# Designing a minibinder against a bacterial ABM domain-containing protein

The target was an ABM domain-containing protein from bacteria, with this sequence: MVTKGLYVAFEAKPGLEGAVADFLKAGLSIVNKERDTTAWFALEMGPAKFGIFDVFEKEDGRDFHLNGDLAKLLFSRADELFSSPPVVQKLDVIASKLP

The starting minibinder had this sequence: RRTLEEALRGKSAAEKLNVLMDLMPEIQDLSRLSDAELRSRAAVFRKVAAQPARTEDQIALRSGSRLMVRWLERELRRRAARRGGRAGR

Predicted structure:
Amino acid sequence: MVTKGLYVAFEAKPGLEGAVADFLKAGLSIVNKERDTTAWFALEMGPAKFGIFDVFEKEDGRDFHLNGDLAKLLFSRADELFSSPPVVQKLDVIASKLP
Amino acid sequence: RRTLEEALRGKSAAEKLNVLMDLMPEIQDLSRLSDAELRSRAAVFRKVAAQPARTEDQIALRSGSRLMVRWLERELRRRAARRGGRAGR
């Protein structure tokens, strides 16, 4: 049962929307190695706006993800790709339905 | 009551990156911060961004800090433009 969530949102610099989308698609192979990340979604949220929503059974899995390779890569390219600092919002999951 | 500089003191690059991530909800609404607070935070992030970056954690921290500086300084410029009265006719 998932109890913790993470919402990350960011805006691509003009002309870099495709690069951000490609980065997010490539992120799937990284996150697939994270056993404690229960579900992960890369999202288009509007013009130049993208996001990640993910859920975890426990806070430890969320902490591992936040200190993981995808988060490091996201921030390492943040100055290059994003027009604003990413939103990073830790969440409590109060209801869920997963397969 | 802790300053951003105090919150970063003695921390590894990975721990500093966690501090940066914890600040993200707060910096979404810069209207809550004074010009002095914006300048103070930008100065701290500029100092962090000036450090050599060799590890993945250090590179991520530097990139995030550079973006934060640009974001905070952009808001200071927007406020200065409003005080200059350029919104007019």

All structures and binding outcomes described here were computed, and none was measured in an experiment.

## The middle of binder helix 4

The first variant combined A to M at position 60 with L to I at position 67. I'd call the pair a heavy loser for predicted binding. In the starting design, binder A60 lay against target K72 and F75, while binder L67 nestled among target A78, F82, S84 and P85. The variant could not be placed on the target with confidence. Methionine needs much more room than alanine, and isoleucine branches closer to the backbone than leucine, so either edit might have spoiled the fit. Both were dropped.

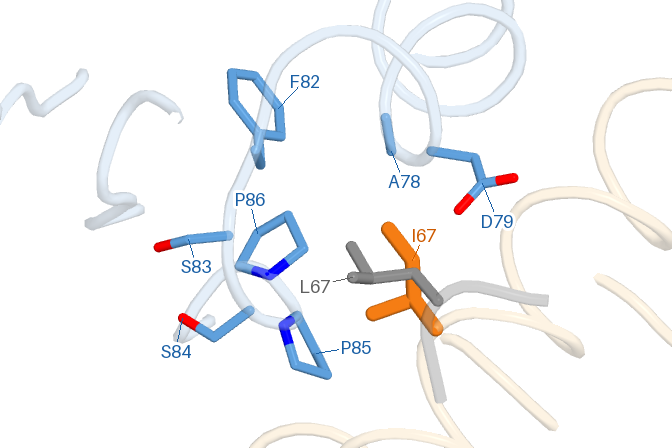
L to I at binder position 67 near target A78, F82, S84 and P85, with the old side chain in gray, the new one in orange and target residues in blue. Dashes in these pictures mark polar contacts in a single prediction; some don't hold up in repeat predictions, and the text doesn't count them.

## Binder helix 2 and target F75

With M to I at position 21, the complex was predicted to hold together more tightly than that of the starting design. Binder M21 had reached both L66 and F75 of the target, whereas isoleucine touched only F75. Elsewhere, the salt bridge from binder D22 to target K90 disappeared, as did the hydrogen bond from binder R70 to the backbone of target D79. These losses do not explain an improvement, though a compact, less flexible side chain may have sat more easily against the aromatic ring. The edit was kept, making this the best design so far.

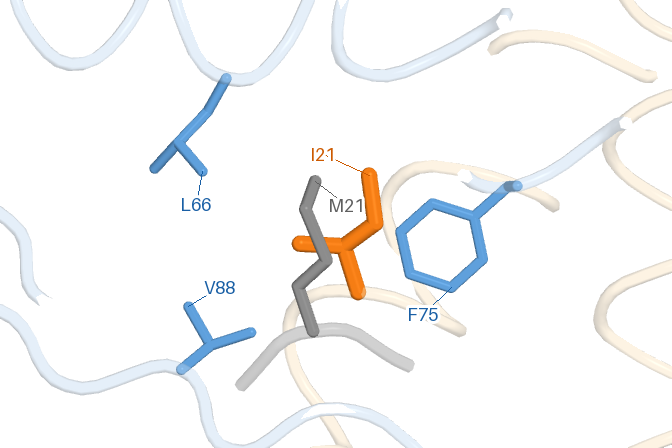
M to I at binder position 21, with target L66, F75 and V88.

The next variant made two edits, L to E at position 20 and I to E at position 21. In this binder, they sharply reduced predicted binding. Both original side chains had rested on target F75, and with glutamates in their place no reliable arrangement of the complex emerged. Burying a carboxylate strips away its water, and a phenylalanine offers little in return. That probably accounted for the result, although the share of each edit was unknown. Neither was kept.

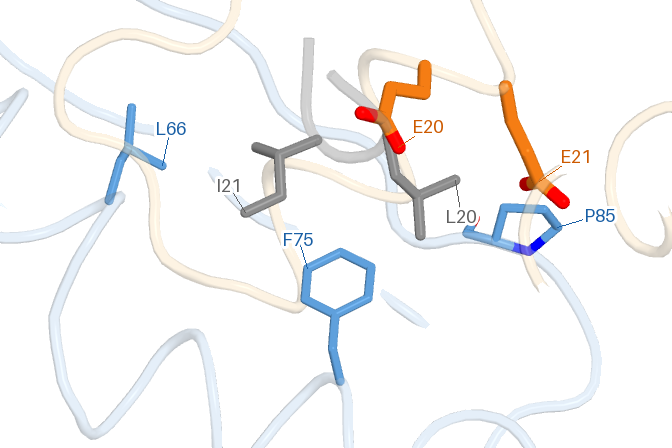
L to E at binder position 20 and I to E at position 21, laid onto the earlier design's pose, with target L66, F75 and P85.

## The target loop at P85 and the patch at F75

The following variant changed W to I at position 71. I'd judge this edit a major loser for modelled binding. Binder W71, in helix 4, had covered S84 and P85 in a loop of the target, and without it the binding mode became uncertain. A broad aromatic face stacks well on a proline ring, and the smaller, branched isoleucine probably could not provide the same cover. Tryptophan stayed.

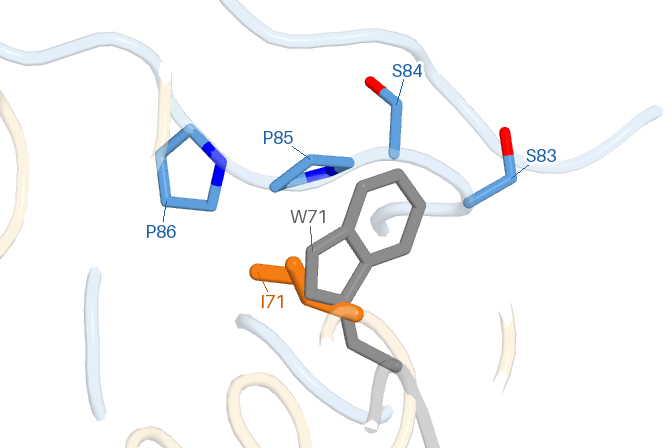
W to I at binder position 71, beside the target stretch from S83 to P86.

When I to F at position 21 was paired with W to L at position 71, the complex was predicted to be far weaker than that of the best design so far. Binder I21 had touched target F75, and binder W71 had touched target S84 and P85, but the variant had no trustworthy placement. Losing the tryptophan might have been enough, given the previous result, so this said little about phenylalanine at position 21. Both edits were discarded.

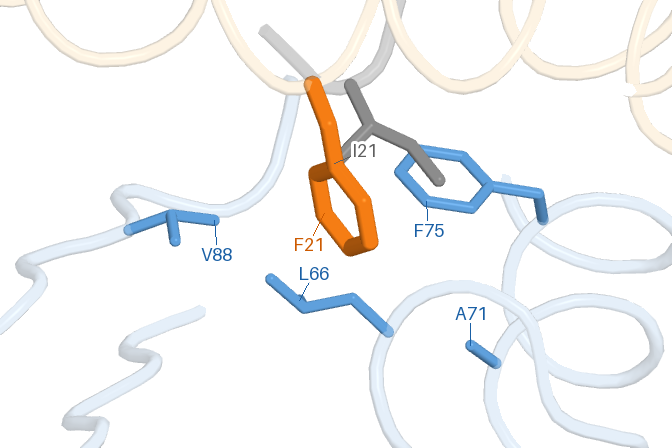
I to F at binder position 21, with target L66, A71, F75 and V88.

## The edge near target D69

Changing E to L at position 56 boosted the binder's predicted affinity. Binder E56, in helix 4, had placed its negative charge close to that of target D69. Leucine removed this pairing and settled against target K72 and L73, and binder R70 regained its hydrogen bond to the backbone of target D79. Lysine has a long hydrocarbon stem below its charged tip, so it can join a neighbouring leucine in forming a nonpolar surface. The gain plausibly came from both relieving repulsion and covering that surface. L56 joined I21 in the best design so far.

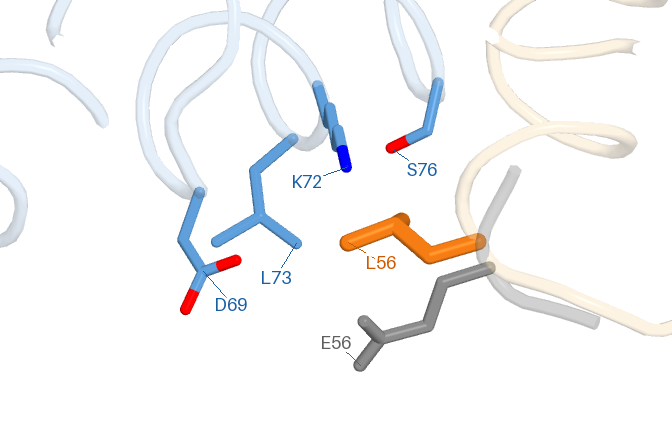
E to L at binder position 56, with target D69, K72, L73 and S76.

## The target strand around V88 and the neighbouring helix

Next came P to F at position 25, in binder helix 2. I'd call it a loser for predicted binding. The proline had only grazed target V88, while phenylalanine spread across V88, Q89 and K90. Binder M68 also gained contact with target P85, and binder R74 formed a hydrogen bond to the backbone of target S83. However, binder M24 left target V88, binder I27 left target P85, and binder Q28 lost its hydrogen bond to the backbone of target P86. The large ring, or the loss of proline's constraint on the helix, seemed to shift the binder at the expense of existing contacts. The edit was not kept.

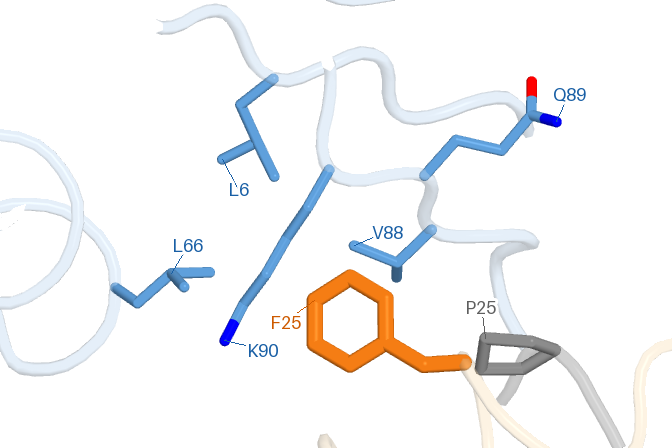
P to F at binder position 25, with target L6, L66, V88, Q89 and K90.

With M to V at position 24 and A to F at position 60, the modelled complex bound much less tightly than that of the best design so far. Binder M24 had spanned target F75, P85, P86 and V88, and binder A60 had fitted against target K72, F75 and S76. No dependable binding mode remained. Valine may have been too short for the first site, or phenylalanine too large for the second, and the pair could not distinguish these possibilities. Both were dropped.

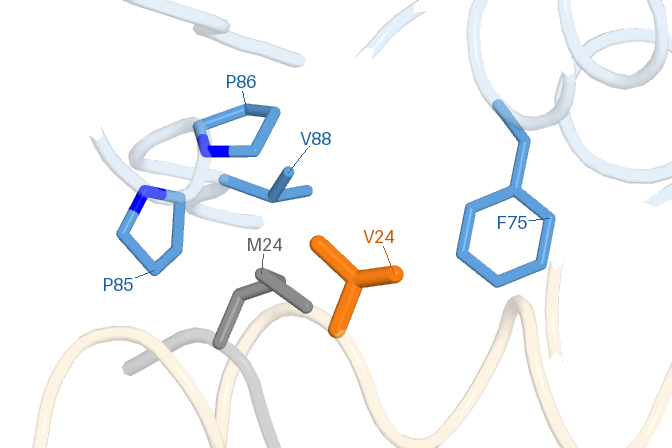
M to V at binder position 24, with target F75, P85, P86 and V88.

## Along the target helix from L66 to S76

Another variant joined N to Q at position 18 with I to E at position 59. Together, these edits improved predicted binding. Binder N18 had formed a hydrogen bond with target N67. The longer glutamine instead bonded to the backbone of target L66 while lying against N67. At position 59, isoleucine had rested on target S76, which glutamate only brushed. Binder L17 picked up target K72, and binder R70 again lost its bond to the backbone of target D79.

Glutamine's reach may have helped, and a charged residue may have suited a position at the margin of the interface, but neither edit was tested alone. Both were carried into the best design so far.

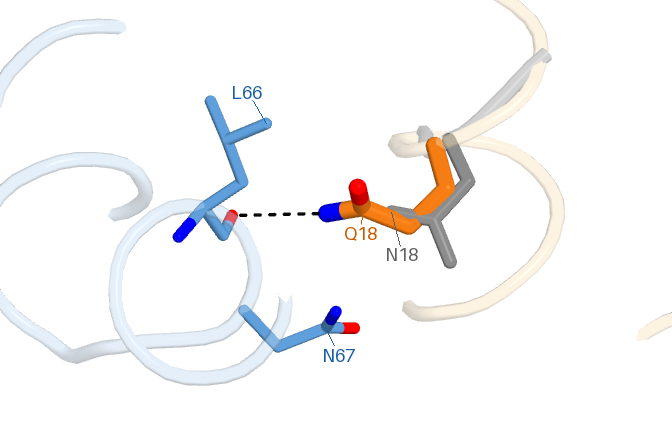
N to Q at binder position 18, with target L66 and N67.

The edit A to Y at position 60 was then made alone. I'd rate it a severe loser for computed binding. Alanine had sat closely against target K72, F75 and S76, whereas the tyrosine variant found no convincing position on the target. Where two helices approach closely, a methyl group can fill the gap and a ring can wedge them apart. This reading also fitted the earlier variants carrying methionine or phenylalanine here. Alanine was retained.

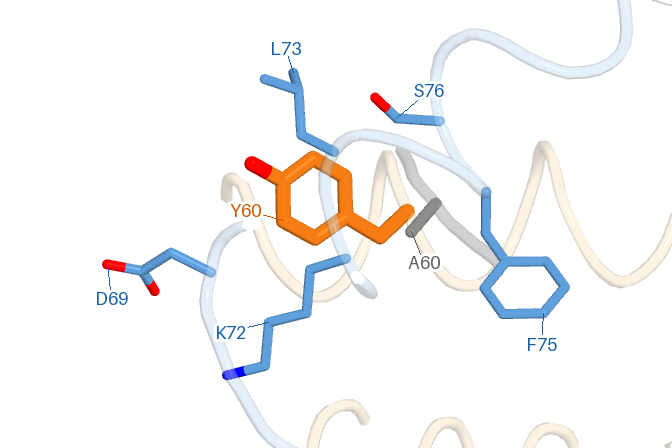
A to Y at binder position 60, with target D69, K72, L73, F75 and S76.

## Binder position 25 and the target strand

P to F at position 25 was tried again, now in the design carrying Q18 and E59. This complex was predicted to bind far less tightly than that of the best design so far. Where proline had skimmed target V88, the ring reached L6, V88, Q89 and K90. The contacts of binder M68 with target P85 and binder R74 with the backbone of target S83 appeared as before, and binder L67 touched target F82. Meanwhile, binder L17 lost target K72, binder L20 lost target F75, and binder D22 lost its salt bridge to target K90, which had re-formed in the meantime. In both backgrounds, new contacts appeared to come at the price of disturbing helix 2. Proline stayed.

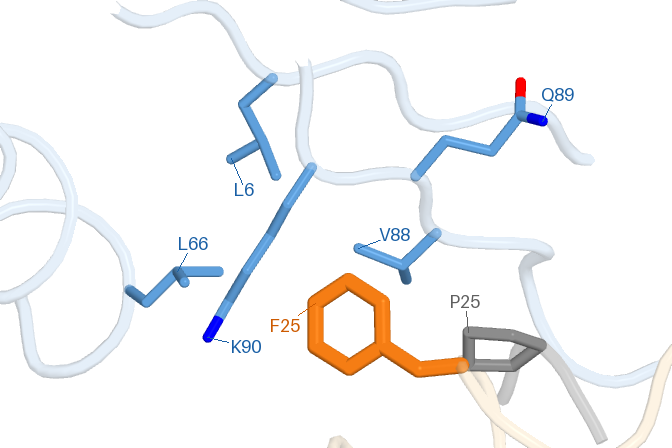
P to F at binder position 25, shown with target L6, L66 and V88 to K90.

## Side chains around target F75

Replacing A with I at position 60 greatly reduced predicted binding. Alanine's snug fit against target K72, F75 and S76 gave way to a complex that could not be modelled reliably. Isoleucine is smaller than tyrosine and entirely nonpolar, so the likeliest problem common to both was that they exceeded the space available. The edit was discarded.

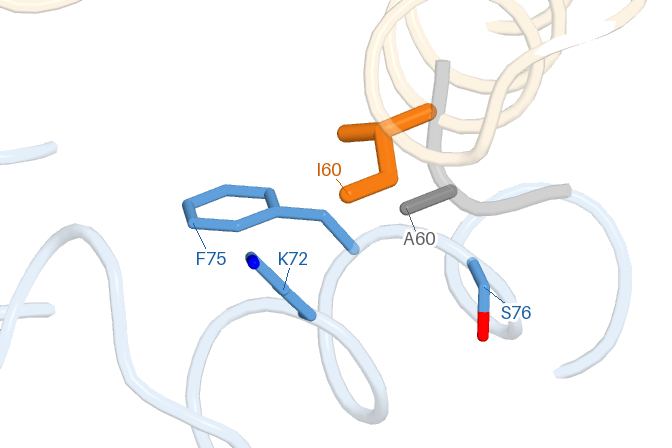
A to I at binder position 60, with target K72, F75 and S76.

The next variant carried L to V at position 20 and I to L at position 21. I'd call this pair a loser for expected binding. Leucine at position 21 still touched target F75, as isoleucine had, but valine at position 20 gave up that contact and made no lasting replacement. Binder L17 came away from target K72 and F75, and binder M24 from target P85. Helix 4 gained contacts, with binder L67, M68 and R70 reaching target F82, P85 and the D79 backbone respectively. Even conservative edits thus seemed able to loosen the cluster around F75, although either could have been responsible. Neither was kept.

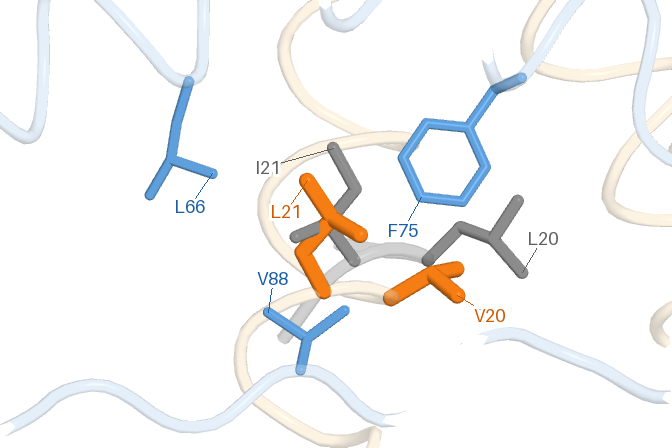
L to V at binder position 20 and I to L at position 21, with target L66, F75 and V88.

## The target surface from A78 to P85

With L to Y at position 67, the complex was computed to be much weaker than that of the best design so far. Binder L67 had lain among target A78, S84 and P85, and the tyrosine variant had no well-defined placement. A rigid ring with a polar tip probably fitted this space poorly. The earlier result with isoleucine here was also consistent with a strict shape requirement, though the accompanying edit at position 60 could have explained it. Leucine remained.

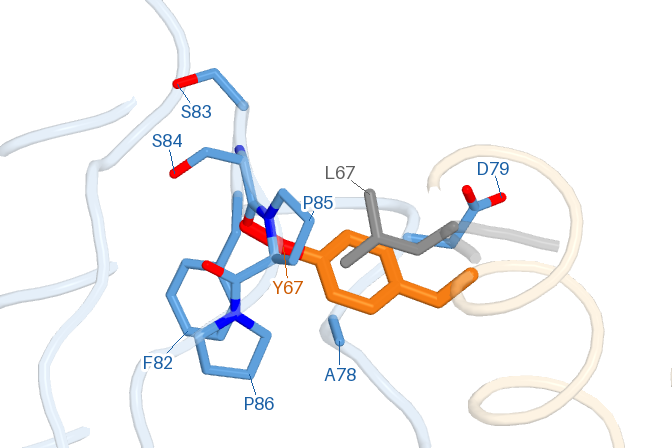
L to Y at binder position 67, with target A78, D79 and F82 to P86.

Changing R to H at position 66 left predicted binding essentially unaltered. Histidine leaned on target D79 as arginine had, and binder L17 lost its contact with target K72. The arginine had made no salt bridge with D79, which may explain why a shorter, mostly uncharged residue could stand in for it. With no clear gain, R66 was kept.

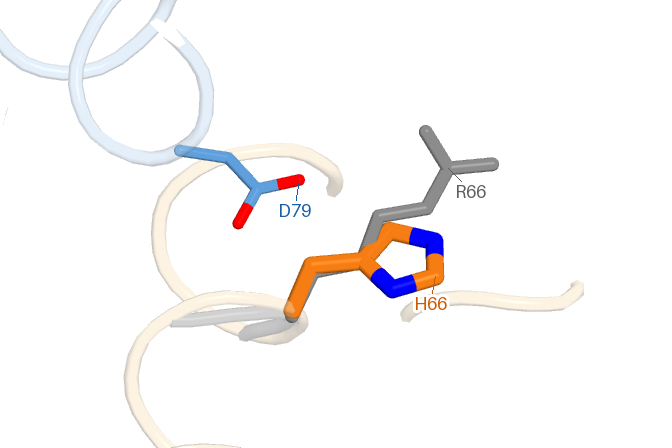
R to H at binder position 66, beside target D79.

## The binder's N-terminal loop

Another variant changed R to P at position 2. I'd call this edit neutral for predicted binding. Neither residue made a persistent contact with the target, so little effect was to be expected. The hydrogen bond from binder R70 to the backbone of target D79 reappeared, but it had come and gone in earlier variants without tracking their outcomes. The edit was not carried forward.

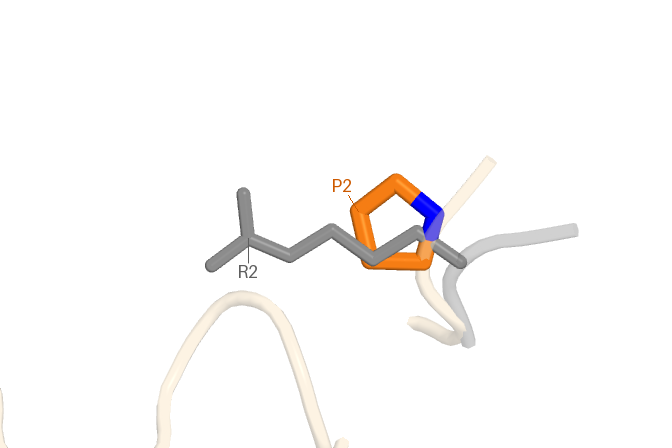
R to P at binder position 2, with no target residue close enough to be drawn.

## What this target wants from a binder

The best design overall carried N to Q at position 18, M to I at position 21, E to L at position 56 and I to E at position 59. Its interface was modelled with confidence, and its predicted binding was far better than that of the starting design.

Its sequence was: RRTLEEALRGKSAAEKLQVLIDLMPEIQDLSRLSDAELRSRAAVFRKVAAQPARTLDQEALRSGSRLMVRWLERELRRRAARRGGRAGR

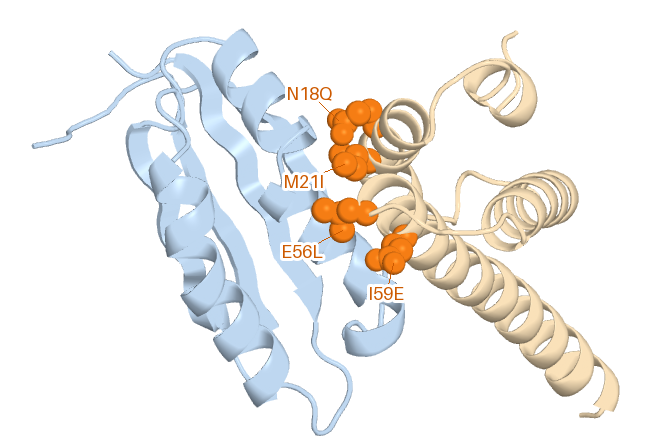
The whole final complex, with the target in pale blue, the binder in pale orange and the side chains that differ from the start as orange spheres.

The predictions favored a nonpolar cluster around target F75, built from binder L17, L20, I21 and A60, with isoleucine preferred to methionine at position 21 and a small side chain at position 60. Around target P85, they favored keeping leucine at binder position 67 and the broad tryptophan ring at position 71, with M24 and I27 completing the cover. At binder position 56, they preferred leucine against target K72 and L73 to an acid near target D69.

Polar contacts surrounded these patches in the final model. Binder D22, D57 and R70 formed salt bridges with target K90, K72 and D79 respectively, while binder Q18, Q28 and S63 made hydrogen bonds to the target backbone. None of these residues was tested in isolation, and Q18 was favored only in company with E59. Binder positions 2 and 66 tolerated the replacements tried.

The predictions argued against added bulk at binder position 60, tyrosine at position 67, aliphatic substitutes for W71, and phenylalanine in place of P25. They also disfavored putting acids at both positions 20 and 21, facing target F75. Overall, they favored side chains that matched the space available and preserved the packing around target F75 and P85.